# Recognition of a NETI motif-containing protein by an antibody Fv

The target is a NETI motif-containing protein from Bacillales, or possibly one domain of it. The site is largely β-strand, with lysines and arginines interspersed among hydrophobic and acidic side chains. All structures and outcomes described here come from computation, and none has been measured.

Target sequence: MAQKKQPKKKKFKVEPGESLSDVLAAMRSEGYQPVRRFEQPVFKEENGEITVSHQEIMFEGKLINEDEPK

Starting Fv: VH: EVQLVQSGAEVKKPGESLKISCKGSGYTFTDYFIGWVRQMPGKGLEWMGDIDLKDSLETYSEKFKVQVTISADKSISTAYLQWSSLKASDTAMYYCAREPNDPDDMDLIFYDYWGQGTLVTVSS VL: DIVMTQTPLSLSVTPGQPASISCRSSQSYTENNGVGDPHWYLQKPGQSPQLLIYKVSNRASGVPDRFSGSGSGTDFTLKISRVEAEDVGVYYCSQQNVSSTTFGQGTKVEIK

The two are predicted to dock like this:
Amino acid sequence: MAQKKQPKKKKFKVEPGESLSDVLAAMRSEGYQPVRRFEQPVFKEENGEITVSHQEIMFEGKLINEDEPK
Amino acid sequence: EVQLVQSGAEVKKPGESLKISCKGSGYTFTDYFIGWVRQMPGKGLEWMGDIDLKDSLETYSEKFKVQVTISADKSISTAYLQWSSLKASDTAMYYCAREPNDPDDMDLIFYDYWGQGTLVTVSS
Amino acid sequence: DIVMTQTPLSLSVTPGQPASISCRSSQSYTENNGVGDPHWYLQKPGQSPQLLIYKVSNRASGVPDRFSGSGSGTDFTLKISRVEAEDVGVYYCSQQNVSSTTFGQGTKVEIK
């Protein structure tokens, strides 16, 4: 098994039905500070028409460097 | 040499659509965000939004979120800003600028190079 | 959203004299709150903005050492030790949080 460091930046997807605050809390519990929010529509085809299925919200987090003074 | 070259000036009428471009060269295009900044005549800088070119993910200012669409074509190193229906109040200079997007550098959040600007004039 | 307030909005300087521009943010960048370090840009007459100072105090490539930045928390300062004719233009501070990037109103620097 590889012992890899956590990535310094990581994207966190907000699944349909999740609260934004819960995802942000999960990010912080993994050691990430949110730095950017993305919003993307997801499309689907119904009856030959393209419609919006849902919005994907993603956060980018940067790793908090807790061993170094700020 | 790093360059961001924007499409030329536009003179449009209200209700018309418009798509302006920003082409990057001299660097790895997908290692950066491209942001768009509006400057109304005689006014300051207003951030409109940006796009993560690695994953094609966008962030918008709440003010501009329903007014414009930001997109990119990575195969030709080009980002776009697009209106479906222009208004006279869209008359402004529009700049693109790049922001470093290095996964290993947590502290590089700034626009280090700017395009020359695209003047958009919308009048009857 | 962050509100960045610059003072003064206009500055008329005798060549060779110092200049100082303040930027106050509605949100501190200290502590792990998702607010980034502020930056400074210069827009010379008829030109695009250019990066001047990043992350509070770091000069961008090619920026003369007469420019310096400092500050912490909510209060930031750009100083020009000896203003030259080429320093004329509008200076903007900027900062970002999770959802937005914000510029200050700008400070116009002129030679008198």

Numbering runs sequentially along each chain and follows no antibody convention. Each variant is made from, and compared with, the parent sequence, meaning the best design up to that point.

## The central strand and its flanks

Heavy-chain D55L + light-chain G34Q is predicted to be deleterious. In the parent sequence, Asp55 of CDR-H2 forms a salt bridge with target Lys11, while Gly34 of CDR-L1 grazes target Gln33 and Pro34. Leucine cannot keep the charge pair, a plausible cost, although the variant cannot be placed reliably on the target.

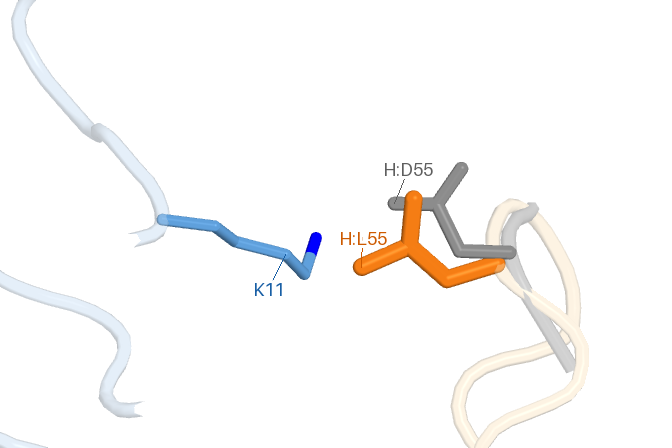
Heavy-chain D55L is overlaid on the parent pose beside target Lys11, with the old side chain gray, the new one orange and the target blue. Each close-up shows one of several predicted models, with close polar atoms joined by dashes; the discussion ignores those that don't recur across predictions.

Predicted affinity decreases with heavy-chain F33W + N101R. Phe33 originally rests against target Arg36 and Phe38, and Asn101 lies at the fringe of target Lys9 and Glu60. No dependable structure emerges, but the larger indole may fit poorly, or arginine may be unwelcome near the lysine.

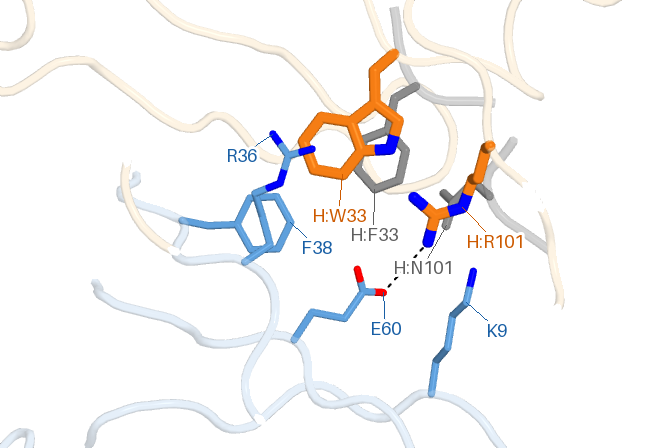
Heavy-chain F33W + N101R is shown with target Lys9, Arg36, Phe38 and Glu60.

Light-chain N32S + Q96D ranks lower. Both original residues are peripheral, Asn32 skimming target Gln33 and Lys70, and Gln96 target Val35 and Arg36. With the variant's placement uncertain, these faint contacts do not explain the result.

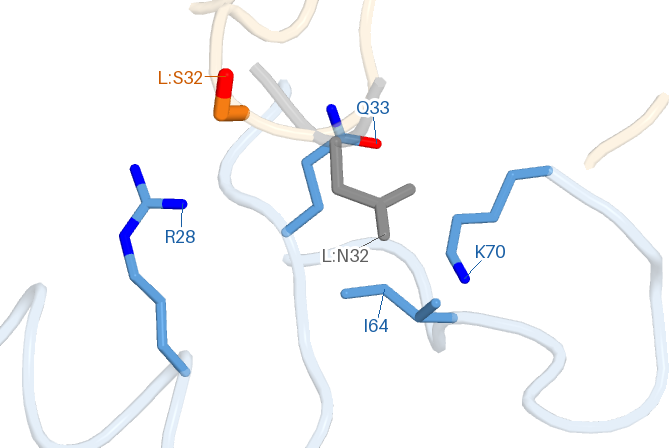
Light-chain N32S appears with target Arg28, Gln33, Ile64 and Lys70.

With heavy-chain M106P + light-chain V98Q, predicted affinity decreases. Met106 lies against target Lys62, while Val98 of CDR-L3 nestles among target Pro34, Val35, Arg36, Arg37 and Phe59, pairing its backbone with that of Arg37. Burying a polar amide there could be costly, but there is no trustworthy model of the variant, and the substitutions cannot be separated.

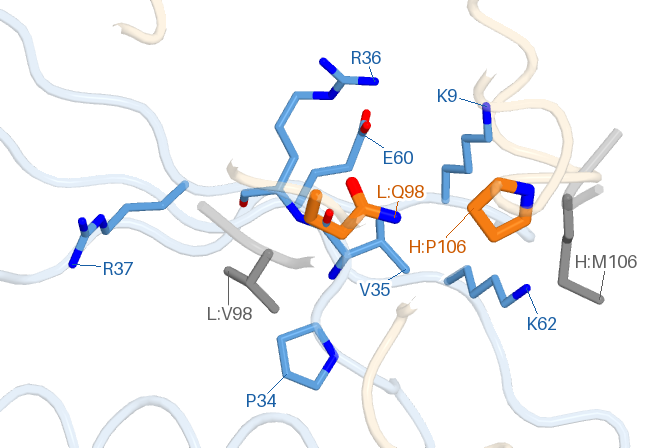
Light-chain V98Q + heavy-chain M106P is overlaid on the parent pose near target Lys9, Pro34 to Arg37, Glu60 and Lys62.

Heavy-chain F33I + light-chain V98L ranks lower. Both substitutions preserve hydrophobicity but alter the shapes presented around target Arg36. Loss of the flat ring against target Arg36 and Phe38 is one possible cause, although the new contacts are unresolved.

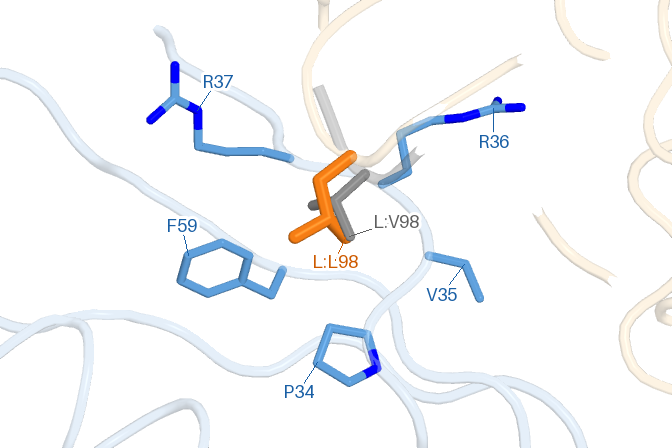
Light-chain V98L is shown among target Pro34 to Arg37 and Phe59.

The heavy-chain T59W + light-chain N32S variant is predicted to be deleterious. Thr59 hydrogen-bonds to the backbone of target Arg37, whereas Asn32 is marginal. The modelled complex is unreliable, but a bulky indole seems unlikely to reproduce a small hydroxyl's approach to the strand.

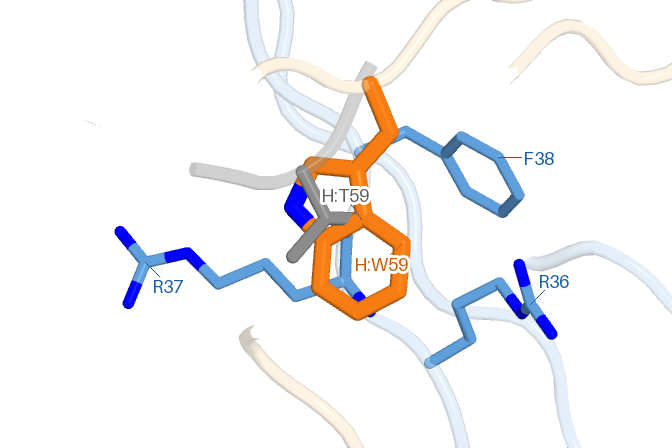
Heavy-chain T59W appears beside target Arg36, Arg37 and Phe38.

Heavy-chain L57K + N101L decreases predicted affinity. Leu57 fits against target Lys11, Phe38, Gln40 and Met58, while Asn101 hardly engages. Lysine would bring charge onto a partly hydrophobic patch beside another lysine, a suspected mismatch that the uncertain structure cannot confirm.

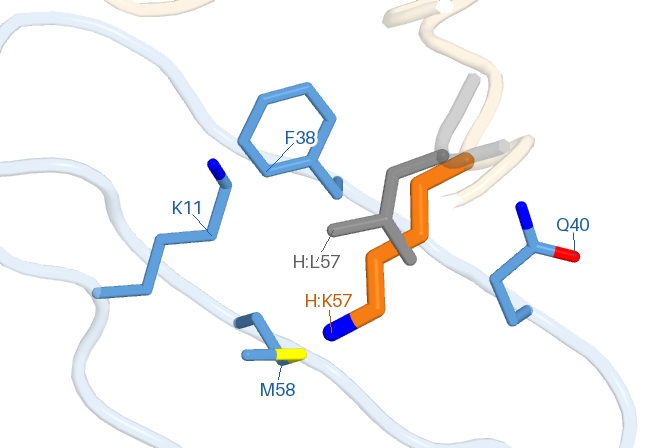
Heavy-chain L57K is overlaid on the parent pose with target Lys11, Phe38, Gln40 and Met58.

Heavy-chain D105E + light-chain S99D is predicted to be neutral. Glu105 just reaches target Lys8 and Lys9, where aspartate makes no lasting contact. Asp99 turns a glancing contact with target Arg37 into a salt bridge. However, that arginine already pairs with heavy-chain Glu62 and now lies near the like charge of heavy-chain Lys65, which may limit any benefit. The parent sequence is retained.

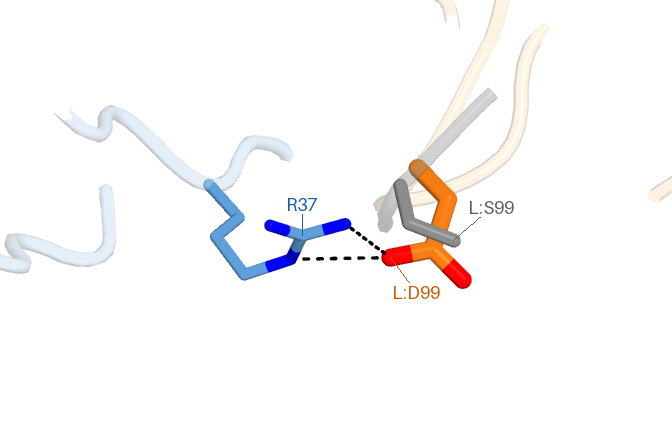
Light-chain S99D is shown beside target Arg37.

Heavy-chain L57D + T59Y ranks lower. It puts a carboxylate where leucine covers target Phe38 and Met58, and a large ring where threonine meets the backbone of target Arg37. Either could disturb CDR-H2, though no convincing arrangement is obtained.

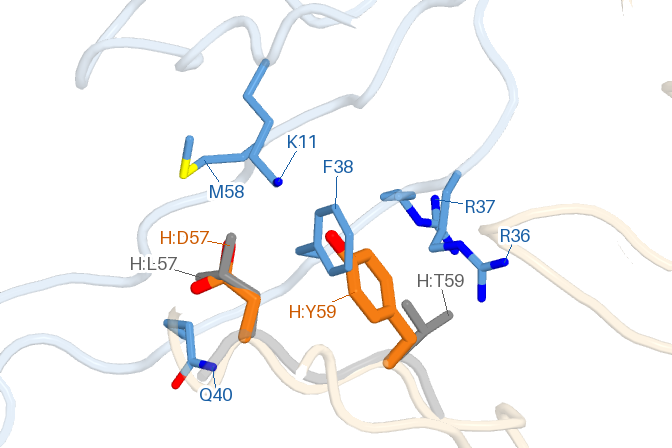
Heavy-chain L57D + T59Y is overlaid on the parent pose with target Lys11, Arg36 to Phe38, Gln40 and Met58.

## Around the target's lysines and Arg36

Predicted affinity increases greatly with heavy-chain M106P + light-chain G34Y. Where methionine meets only target Lys62, Pro106 also lies against Lys8 and Lys9, and its ring may stiffen CDR-H3. Tyr34 covers target Gln33 and Val35, supplying surface that glycine lacks, and light-chain Tyr29 gains packing and a hydrogen bond with Gln33. Better contact on both flanks probably contributes, but neither substitution is tested alone. Both enter the parent sequence.

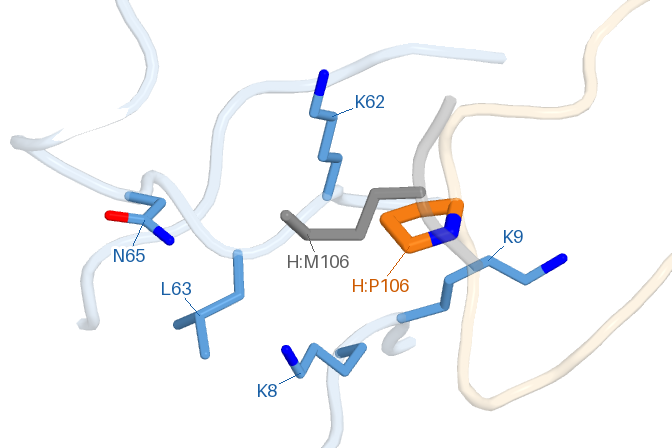
Heavy-chain M106P appears with target Lys8, Lys9, Lys62, Leu63 and Asn65.

Heavy-chain D52E + E58L is predicted to be beneficial, and both substitutions are carried forward. Like aspartate, Glu52 forms a salt bridge with target Lys11, touches Phe38 and sits near the like charge of Glu60. Leu58 preserves the backbone hydrogen bond with target Glu39. These unchanged contacts leave the gain unexplained, although longer reach at position 52 or less negative charge near Glu39 might help.

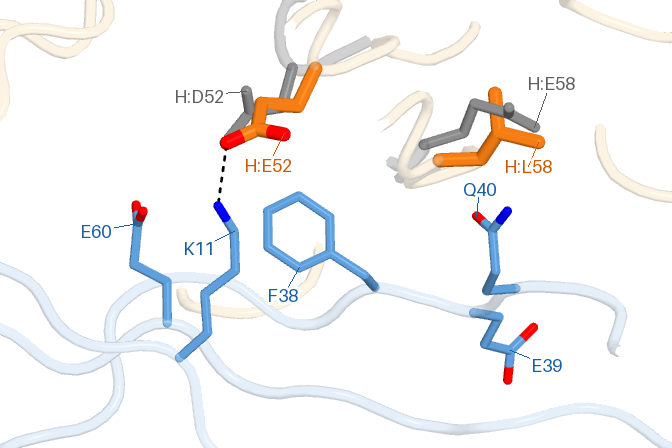
Heavy-chain D52E + E58L is shown with target Lys11, Phe38, Glu39, Gln40 and Glu60.

Heavy-chain N101D + light-chain S99T leaves predicted affinity essentially unchanged and is not adopted. In the current parent sequence, Asn101 hydrogen-bonds to target Lys9. Aspartate makes this a salt bridge but places negative charge near target Glu60, so the effects may cancel. Thr99, like serine, only brushes target Arg37.

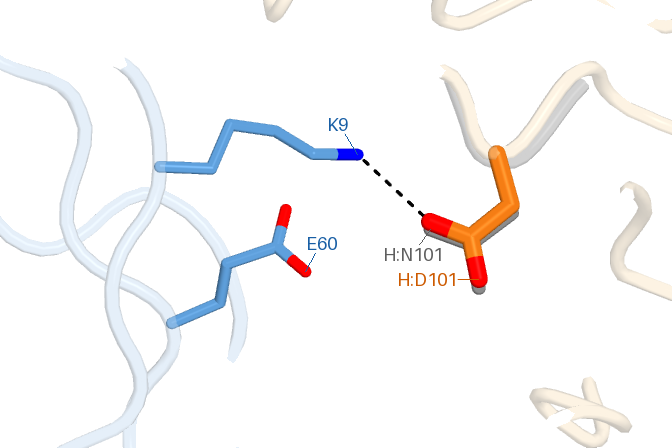
Heavy-chain N101D appears beside target Lys9 and Glu60.

The heavy-chain D50F + L58I variant ranks lower. Phe50 lies against target Arg36 and Phe38 but gives up aspartate's salt bridge with Arg36, and light-chain Tyr34 loses its packing against target Gln33. Since Ile58 keeps the backbone bond to target Glu39, the missing charge pair is the likelier cause.

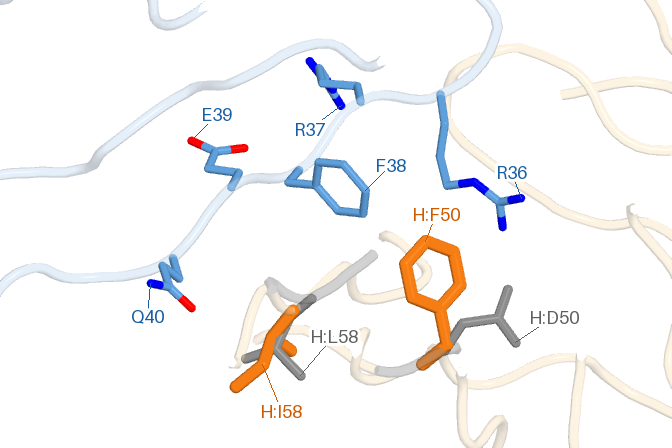
Heavy-chain D50F + L58I is shown along target Arg36 to Gln40.

## The light-chain face

Light-chain Y29N + V98R is predicted to be deleterious. Asn29 scarcely reaches target Gln33, losing tyrosine's packing and hydrogen bond. Arg98 retains most of valine's contacts, including the backbone bond to target Arg37, but no longer packs against that residue. Its charge may be ill suited to a partly hydrophobic patch bordered by arginines.

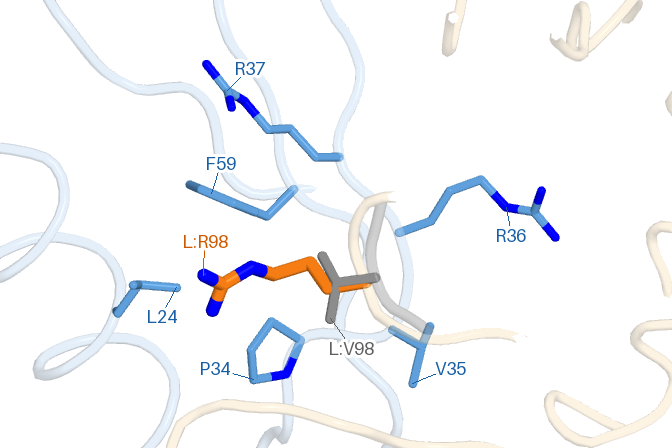
Light-chain V98R appears among target Leu24, Pro34 to Arg37 and Phe59.

Light-chain Y29S + V98L ranks about level with the parent sequence, which is kept. Ser29 also relinquishes the hold on target Gln33, and Leu98 contacts the same target residues as Arg98. The comparison suggests that side-chain chemistry at position 98 matters more than retaining Tyr29. It also casts suspicion on heavy-chain F33I in the earlier pairing with V98L, although the backgrounds differ.

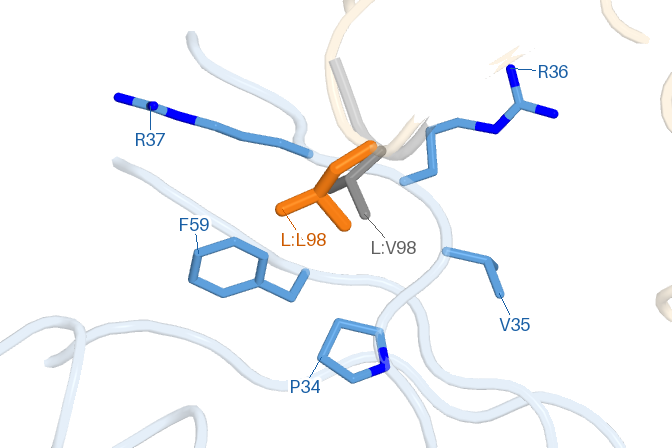
Light-chain V98L is shown with target Pro34 to Arg37 and Phe59.

## The polar margins of the site

Heavy-chain P103Q + D107G is predicted to be neutral and is set aside. Gln103 settles against target Lys9, which proline only grazes, while Gly107 loses the salt bridge with target Lys62. Elsewhere, heavy-chain Pro106 regains packing against target Lys8, and heavy-chain Leu57 parts from target Met58. Gains may offset losses, or the salt bridge may contribute little.

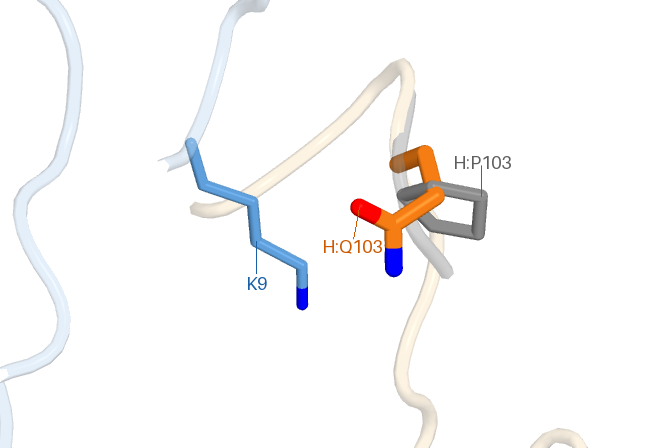
Heavy-chain P103Q appears beside target Lys9.

Predicted affinity holds steady with light-chain Y29N + S99L, and the parent sequence stays. Asn29 again withdraws from target Gln33, but the backbone of light-chain Thr30 gains a hydrogen bond to it, and Leu99 contacts target Arg37 more fully than serine does. Tyr29 thus appears replaceable, at least with these compensating contacts.

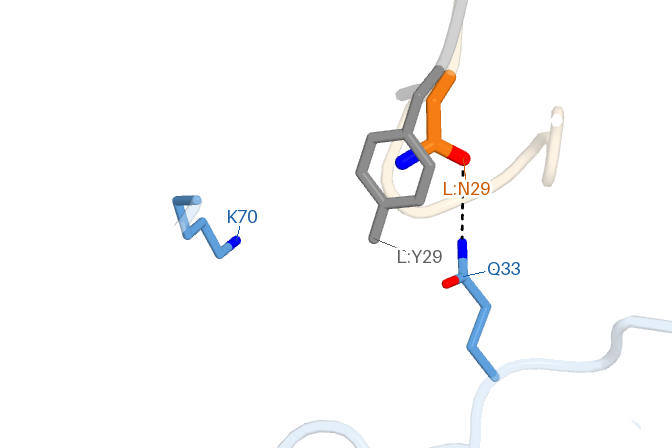
Light-chain Y29N is shown with target Gln33 and Lys70.

Heavy-chain E52Y + S56K ranks far lower. Tyr52 loses glutamate's salt bridge with target Lys11 and its packing against Phe38, and heavy-chain Asp55 also loses its bridge to Lys11. Lys56 makes no lasting contact where serine skims target Gln40. Collapse of the acidic cluster around Lys11 is the likely explanation, and the added positive charge may aggravate it.

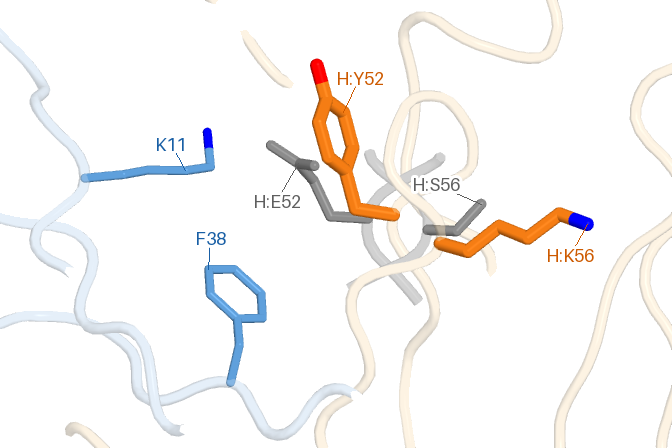
Heavy-chain E52Y + S56K appears beside target Lys11 and Phe38.

## The interface as a whole

The best design carries heavy-chain D52E + E58L + M106P and light-chain G34Y. It ranks far higher than the starting Fv, and its interface is predicted with moderate confidence.

Final Fv: VH: EVQLVQSGAEVKKPGESLKISCKGSGYTFTDYFIGWVRQMPGKGLEWMGDIELKDSLLTYSEKFKVQVTISADKSISTAYLQWSSLKASDTAMYYCAREPNDPDDPDLIFYDYWGQGTLVTVSS VL: DIVMTQTPLSLSVTPGQPASISCRSSQSYTENNYVGDPHWYLQKPGQSPQLLIYKVSNRASGVPDRFSGSGSGTDFTLKISRVEAEDVGVYYCSQQNVSSTTFGQGTKVEIK

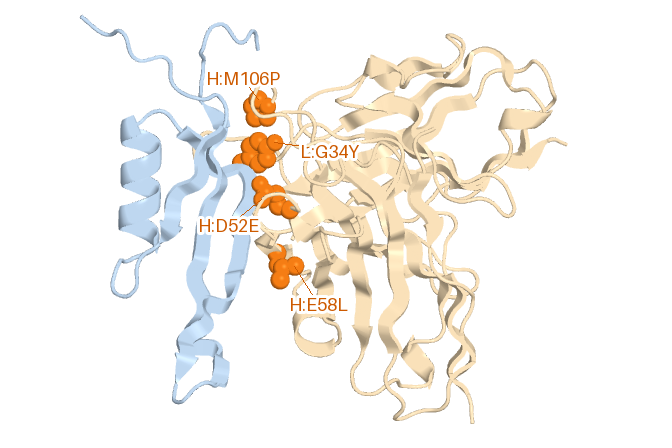
The final complex shows the target in pale blue and the Fv in pale orange, with side chains that differ from the start as orange spheres.

The predictions favor carboxylates facing the target's basic residues. Heavy-chain Glu52 and Asp55 meet target Lys11, heavy-chain Asp50 and Glu99 meet Arg36, and heavy-chain framework residue Glu62 meets Arg37. Heavy-chain Lys65 supplies the opposite charge for target Glu39.

Among these charges, the models prefer an aromatic of phenylalanine's size at heavy-chain 33 and a hydrophobic leucine at 57, both against target Phe38. Heavy-chain Leu58 and the small Thr59 hydrogen-bond to the target's backbone, as does light-chain 98, where aliphatic valine or leucine suits. On the flanks, heavy-chain Pro106 and light-chain Tyr34 are favored as a pair.

Because substitutions come in pairs, single-position preferences remain inferences. With that caution, the predictions argue against exchanging the acids at target Lys11 or Arg36 for hydrophobic residues, putting charge at heavy-chain 57, placing polar or charged groups at light-chain 98, and crowding heavy-chain 59 with a ring. Variants with extra salt bridges at the margins, where like charges lie close by, show no predicted gain in affinity.